Side-chain replacements in a minibinder for a bacterial O-acetyl-ADP-ribose deacetylase

The starting design is a 66-residue minibinder that lays its first strand alongside a strand of the target, a bacterial O-acetyl-ADP-ribose deacetylase.

Target sequence: MIKELLADAQKNKAQNAISVWRGDITTLDCDAIVNAANSTLLGGGGVDGAIHNTAGPQLLEECKTLGGCTTGAAKITYGYNLPASYIIHTVGPIYNGKVEQRLELADCYKNSLDLARKHHLHSIAFPAISTGAYAYPVDEAARIALLTCTEWINANADYGMSVVLTCFNSGVYNAYQELVKKAQNGELD

Starting design: MEYLIAIKIIDPDDGSIIDAIFVFRDKDGNIRVLTAEKAEAEYEELAAENPDFREQYEEFKRRRRR

Here is the predicted structure of the unmutated complex.
């Protein structure tokens, strides 16, 4: 079913949309999926491990050529054995409670979207960056993701980008549902 | 009003759309968020001026269960 929504977006490349979906990001055939990476870009656990396992060993060989990635920045690789054509690797903050991390997390989304546009991509799926081992509070991370993607699409409205906010678990999924309910009631700033 | 985006909540089990909002900018530049019900009530006017909204709303109708 999510694959059907993505196929429809590919047929209508100029369409802007955000979809909230709970599922395995490695199964999505978006133009790009986003990897919640560490700064080495050389693999890890969680979604990073799942992406590397599915893509196969050539991904690590390409990642070795990139020279790492700083917090908030993004770099692109081929998708190899993934259904997605490309992987965009971004490094979220390890939560420390300081407000400047909001900008670092927002930059992950913004820089990944900028990179996708630079490469002429029209569909992208994000995990919930920093909400796993990096411990960013789920409600605030979801708010940053939704607002940043919406702001980017509004600023790039003539381009056409379909965004999937992919939820590893029900906690993240419920956080997005609550944000949409708040927006319906005029309570989202 | 100028259409900006649809934000959709997808049922993880069957891929249907269980909720959606449609976001517009009014002539003063303010962001307006419409529920699916309000978007339906204003559909003909909004869709005539916004082909992208028409497509997103029709997609919502096709994939919403019930």
């Amino acid at each position: 079913m999510i694959k059907e929504l993505l196929a429809d977006a590919q047929k209508n490349k100029a369409q802007n949309a955000i979809s909230v979906w709970r599922g395995d990001i490695t199964t999505l055939d978006c133009d790009a999926i986003v990897n919640a990476a560490n700064s080495t870009l050389l693999g890890g656990g969680g979604v990073d491990g799942a992406i590397h396992n599915t893509a196969g060993p050539q991904l690590l060989e390409e990642c070795k050529t990139l020279g790492g990635c700083t917090t908030g920045a993004a770099k692109i690789t081929y998708g190899y054995n993934l259904p997605a054509s490309y992987i965009i690797h971004t490094v979220g903050p390890i939560y420390n409670g300081k407000v400047e991390q909001r900008l670092e997390l927002a930059d992950c989304y913004k820089n990944s979207l900028d990179l996708a546009r630079k490469h002429h991509l029209h569909s992208i799926a994000f995990p919930a960056i920093s909400t796993g081992a990096y411990a960013y509070p789920v409600d605030e991370a979801a708010r940053i993701a939704l607002l940043t993607c919406t702001e980017w699409i509004n600023a790039n409205a003539d381009y056409g980008m379909s965004v999937v906010l992919t939820c590893f678990n029900s906690g993240v999924y419920n956080a997005y549902q609550e944000l949409v309910k708040k927006a319906q009631n005029g309570e989202l700033d | 009003m100028e259409y900006l985006i649809a934000i959709k909540i997808i049922d993880p089990d069957d891929g249907s759309i269980i909720d959606a909002i449609f976001v517009f900018r009014d002539k003063d530049g303010n962001i307006r968020v419409l529920t699916a019900e309000k978007a339906e009530a204003e559909y003909e006017e909004l869709a005539a001026e916004n082909p992208d909204f028409r497509e997103q709303y029709e997609e919502f109708k096709r994939r919403r269960r019930r």

Binder residues 6, 8 and 10 form backbone hydrogen bonds with target I18 and V20. The binder's other strands reach target A183 and Q184, while its second helix passes target L5 and Q15. All structures here are computed, as is every judgment that binding rises, falls or holds; nothing is measured.

The first mutant is I21L, in the binder's second strand, where isoleucine rests against target Q184. In a word, the prediction is worse. Leucine touches target V180 as well as Q184, but binder V33 loses target A183. Moving the side chain's branch point may disturb the neighboring packing. The starting design remains the current lead.

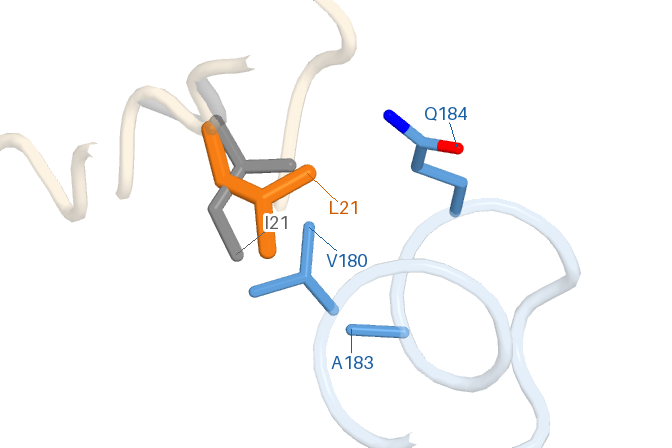
I21L near target V180, A183 and Q184, with the old side chain gray, the new one orange and target residues blue. The close-ups each come from a single predicted structure, whose polar contacts are dashed; only those that persist from model to model count as bonds in the text.

D52A+F60Y alters the second helix, where D52 grazes target Q15 and F60 has no consistent target contact. Following this pair, the binder is expected to bind more tightly, and the mutant becomes the current lead. Neither new residue holds a steady contact with the target, so the contacts do not explain the gain, and neither replacement can be credited alone.

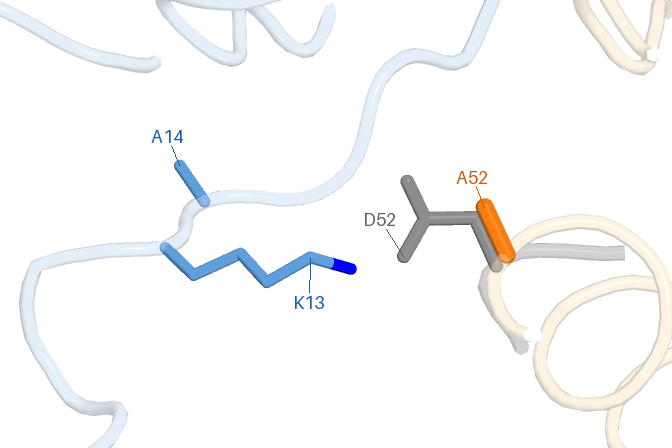
D52A with target K13 and A14.

In I10P+E55L, the original I10 touches target S19, V20 and W21 and hydrogen-bonds through its backbone to V20 and Y173, while E55 hydrogen-bonds to target Q15. The computed verdict is greatly reduced binding. P10 still touches V20 and bonds to Y173, but loses S19, W21 and the backbone bond to V20. L55 gives up the Q15 bond and meets target A14. Proline has no backbone NH to donate, so broken strand pairing is a plausible cause, though the two replacements are not separated.

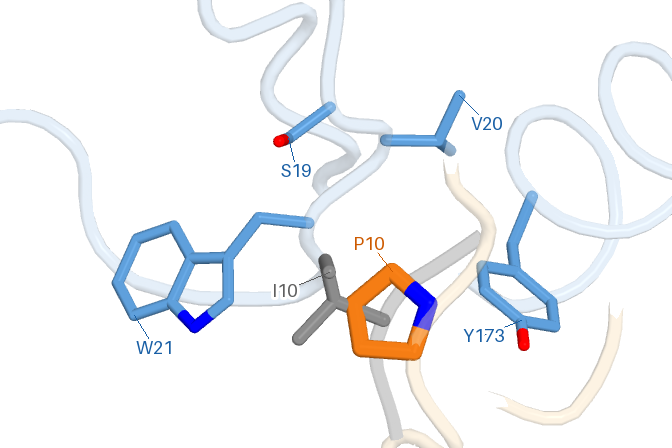
I10P with target S19, V20, W21 and Y173.

A6P replaces a first-strand alanine whose backbone pairs with target I18. The one-word prediction is better, and this becomes the current lead. The I18 bond survives, presumably through proline's carbonyl, and the ring settles against target A17. Binder L4 gains target I153, I5 gains T150, and R25 bonds to the backbone of target N154, although I10 loses S19. Proline probably adds packing and stiffens the strand where no NH is needed.

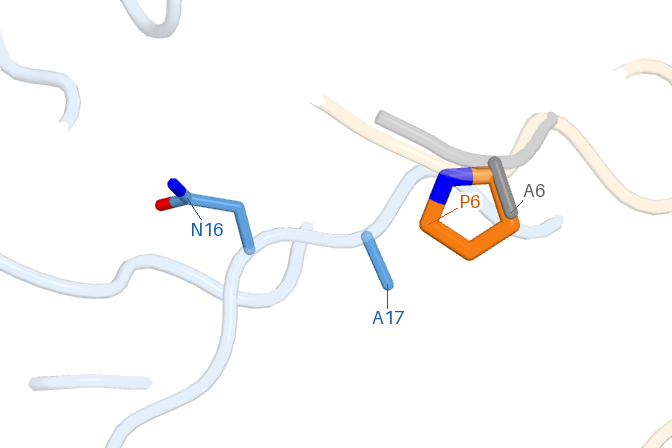
A6P with target N16 and A17.

R63Y changes a second-helix arginine that leans on target L5. With this replacement, the binder is predicted to bind less tightly. Tyrosine keeps L5, adds target M1 and hydrogen-bonds to target D8. Elsewhere, binder L4 loses target I153, and binder Q56 trades its packing with Q15 and its bond to the N16 backbone for a bond to Q15. Accommodating the ring may shift the binder enough to outweigh the new contacts.

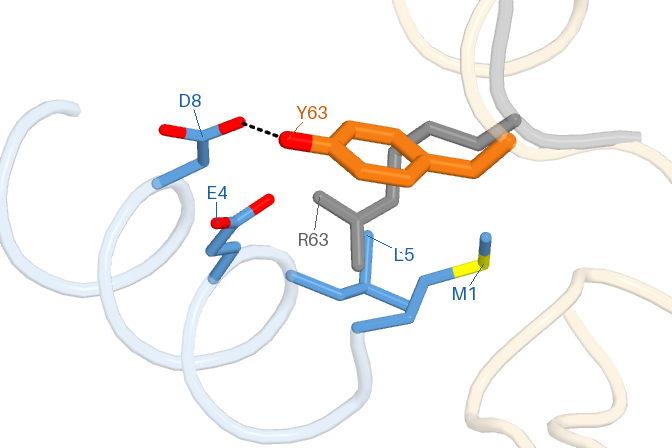
R63Y with target M1, E4, L5 and D8.

L4K+R63L replaces the first-strand leucine lying against target I153 and N154, along with the arginine beside target L5. The modelled verdict is much weaker binding. L63 retains L5, but K4 keeps only N154, and binder R25 loses its hydrogen bonds to that residue. A charged lysine may suit the nonpolar I153 poorly, although position 63 could share the blame.

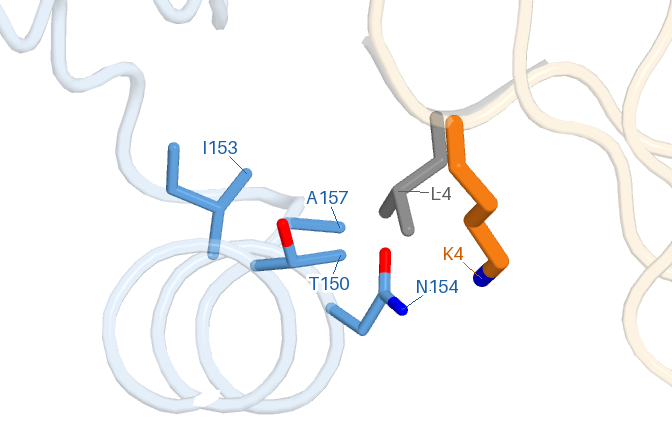
L4K with target T150, I153, N154 and A157.

I5A shortens a first-strand side chain that touches target N16, A17, I18, T150 and I153. Summed up in a word, the prediction is better, and the mutant becomes the current lead. Alanine keeps only N16 and I153. Binder L4 loses I153 but gains a backbone hydrogen bond to target N16, and binder I9 reaches target Y176. Less bulk probably lets the strand seat more comfortably.

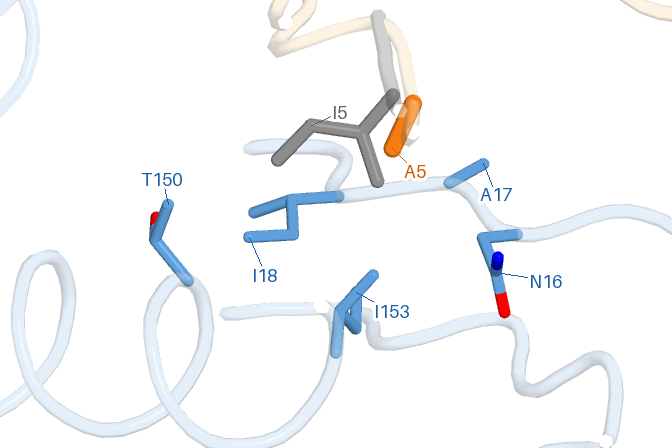
I5A with target N16, A17, I18, T150 and I153.

A52L+E55T changes two helix residues at target Q15, which A52 now touches and E55 hydrogen-bonds. The resulting binder is expected to bind about as tightly as the current lead, which stays. L52 keeps the contact, T55 only brushes Q15, and binder Q56 picks up a bond to it, perhaps compensating. Binder I9 loses target Y176.

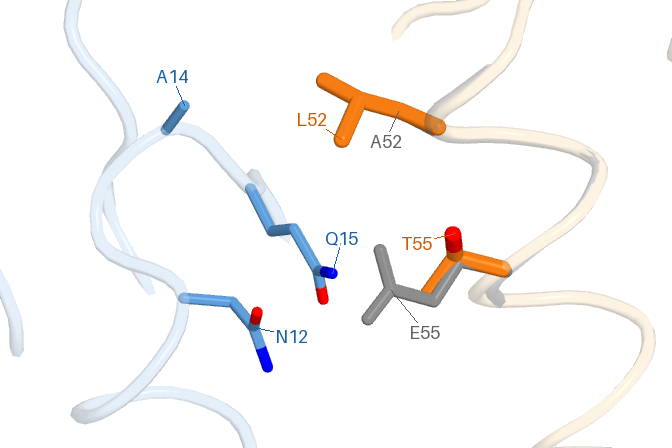
A52L and E55T with target N12, A14 and Q15.

I7Q replaces the first-strand isoleucine that sits against target I18 and L146. The predicted verdict is sharply reduced binding. The mutant cannot be placed reliably on the target, so its contacts are unknown. A polar amide would likely shed water here without finding hydrogen-bond partners.

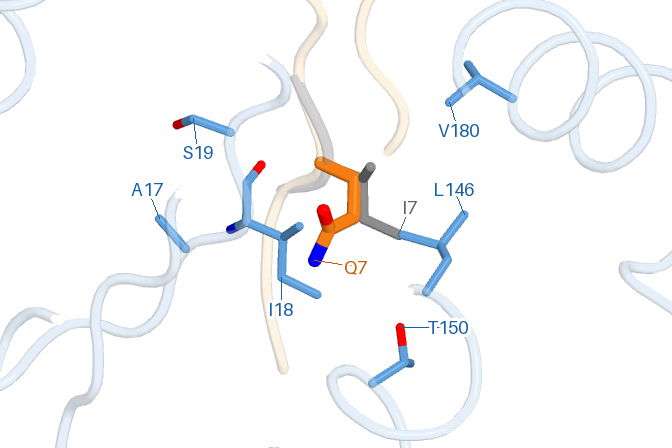
I7Q, laid onto the earlier design's pose, with target A17, I18, S19, L146, T150 and V180.

I7D puts aspartate in place of the same isoleucine beside target I18 and L146. In short, the prediction is far worse. Again no trustworthy placement emerges. Burying a carboxylate is costly, and both mutants suggest that this patch needs a hydrophobic partner.

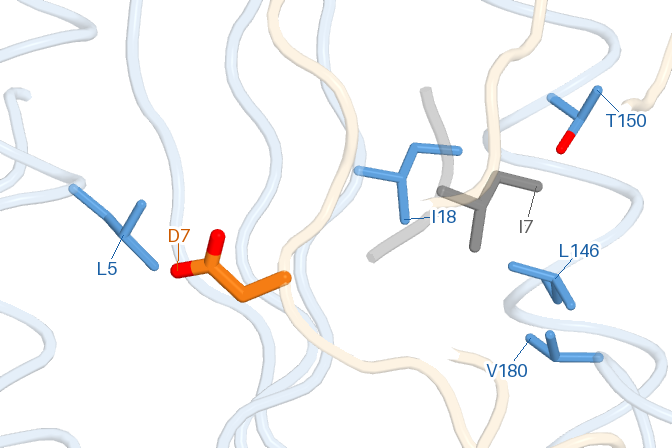
I7D, laid onto the earlier design's pose, with target L5, I18, L146, T150 and V180.

R63N removes an arginine that, in the current lead, touches target E4 and forms a salt bridge with target D8. After this replacement, the binder is expected to hold the target about as tightly as before. Asparagine merely skims target L5. The salt bridge seems to contribute little, perhaps because water competes for both charges. The current lead stays.

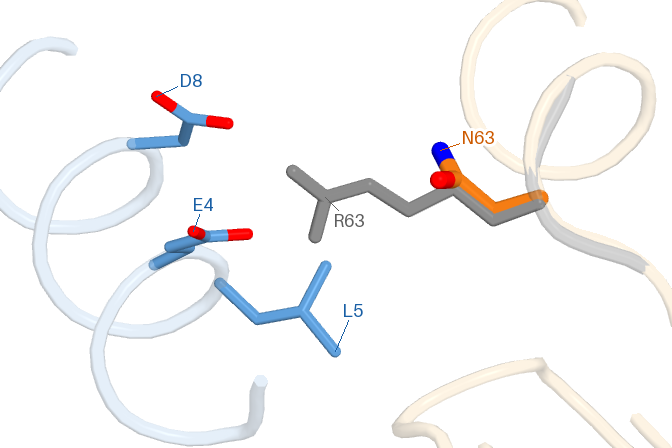
R63N with target E4, L5 and D8.

R25I replaces a second-strand arginine that hydrogen-bonds to the side chain and backbone of target N154. The computed verdict is essentially unchanged binding, and the current lead stays. Isoleucine rests against N154 instead. Binder L4 gains target I153 and A157, while binder A5 loses I153 and I31 loses N154. The arginine's bonds appear dispensable.

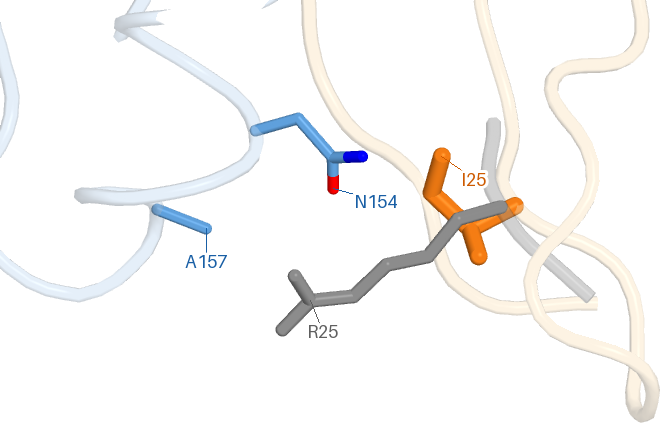
R25I with target N154 and A157.

In E2I+I18M, binder E2 starts near the similarly negative target D158, and binder I18 grazes target Y173. The word for this prediction is neutral, so neither replacement is kept. I2 has no lasting target contact, and M18 only brushes target Y173 and Q177. Both positions seem too peripheral for either charge relief or extra reach to matter.

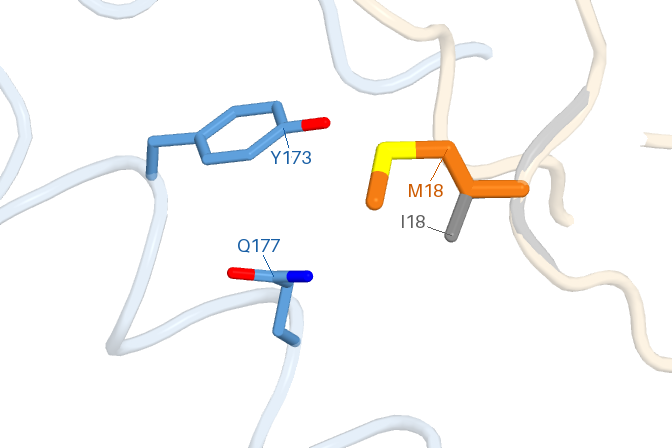
Binder I18M with target Y173 and Q177.

R25A+R63Q removes both the arginine bonded to target N154 and the one at target E4 and D8. Following these replacements, the binder is predicted to match the current lead, which stays. A25 and Q63 only graze target N154 and L5, respectively, and binder I31 gains target T150. This agrees with R25I and R63N: neither arginine seems essential.

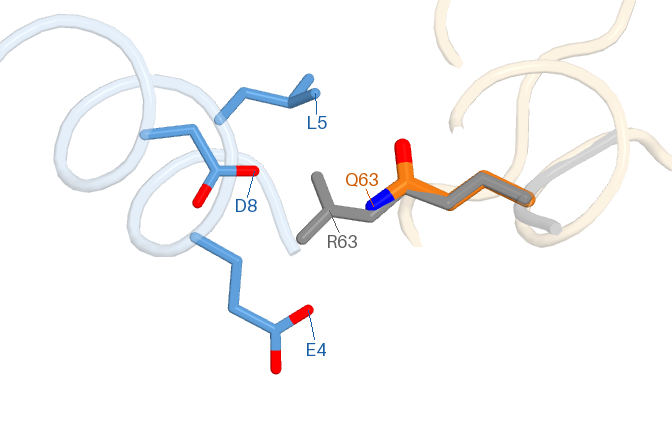
R63Q with target E4, L5 and D8.

D19S shortens a second-strand aspartate that hydrogen-bonds to target Q184. The modelled verdict is about the same binding, and the current lead stays. Serine makes only glancing contact with target V180 and Q184, suggesting that the lost bond was worth little.

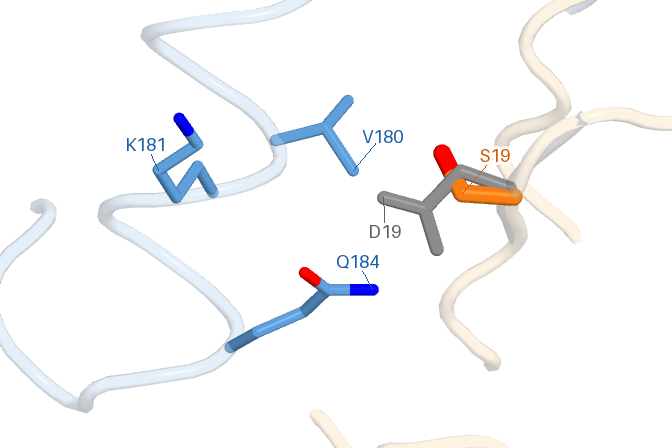
D19S with target V180, K181 and Q184.

The best design overall carries I5A+A6P+D52A+F60Y. It is predicted to bind far better than the start, with a confidently modelled interface.

Final design: MEYLAPIKIIDPDDGSIIDAIFVFRDKDGNIRVLTAEKAEAEYEELAAENPAFREQYEEYKRRRRR

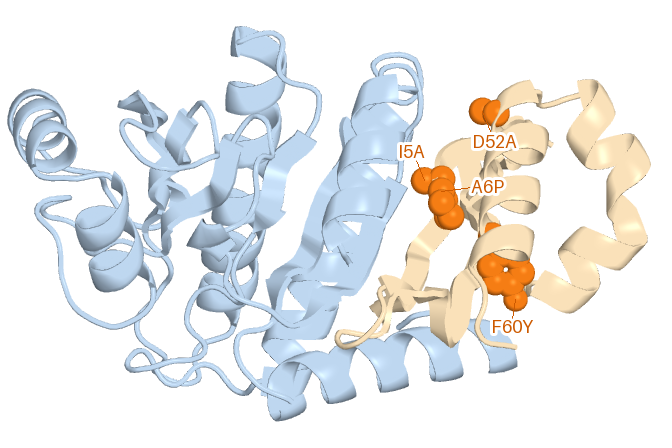
The whole final complex, with the target pale blue, the binder pale orange and side chains that differ from the start as orange spheres.

The predictions favor a binder whose first strand pairs with target I18 and V20 and presents well-fitted nonpolar side chains. They favor a small residue at binder position 5, proline at 6 against target A17, and a hydrophobic residue at 7 against target I18 and L146. I9, never varied, covers target V20, Y173, Y176, Q177 and V180. Isoleucine is preferred to leucine at 21, and A52 with Y60 is favored as a pair for reasons the contacts leave open.

The predictions weigh against glutamine or aspartate at binder position 7 and tyrosine at 63. Lysine at 4 and proline at 10 are also suspect, though each was tried only with another replacement. The polar contacts from binder positions 19, 25, 55 and 63 appear negotiable, so preserving the paired strand and its hydrophobic fit comes first.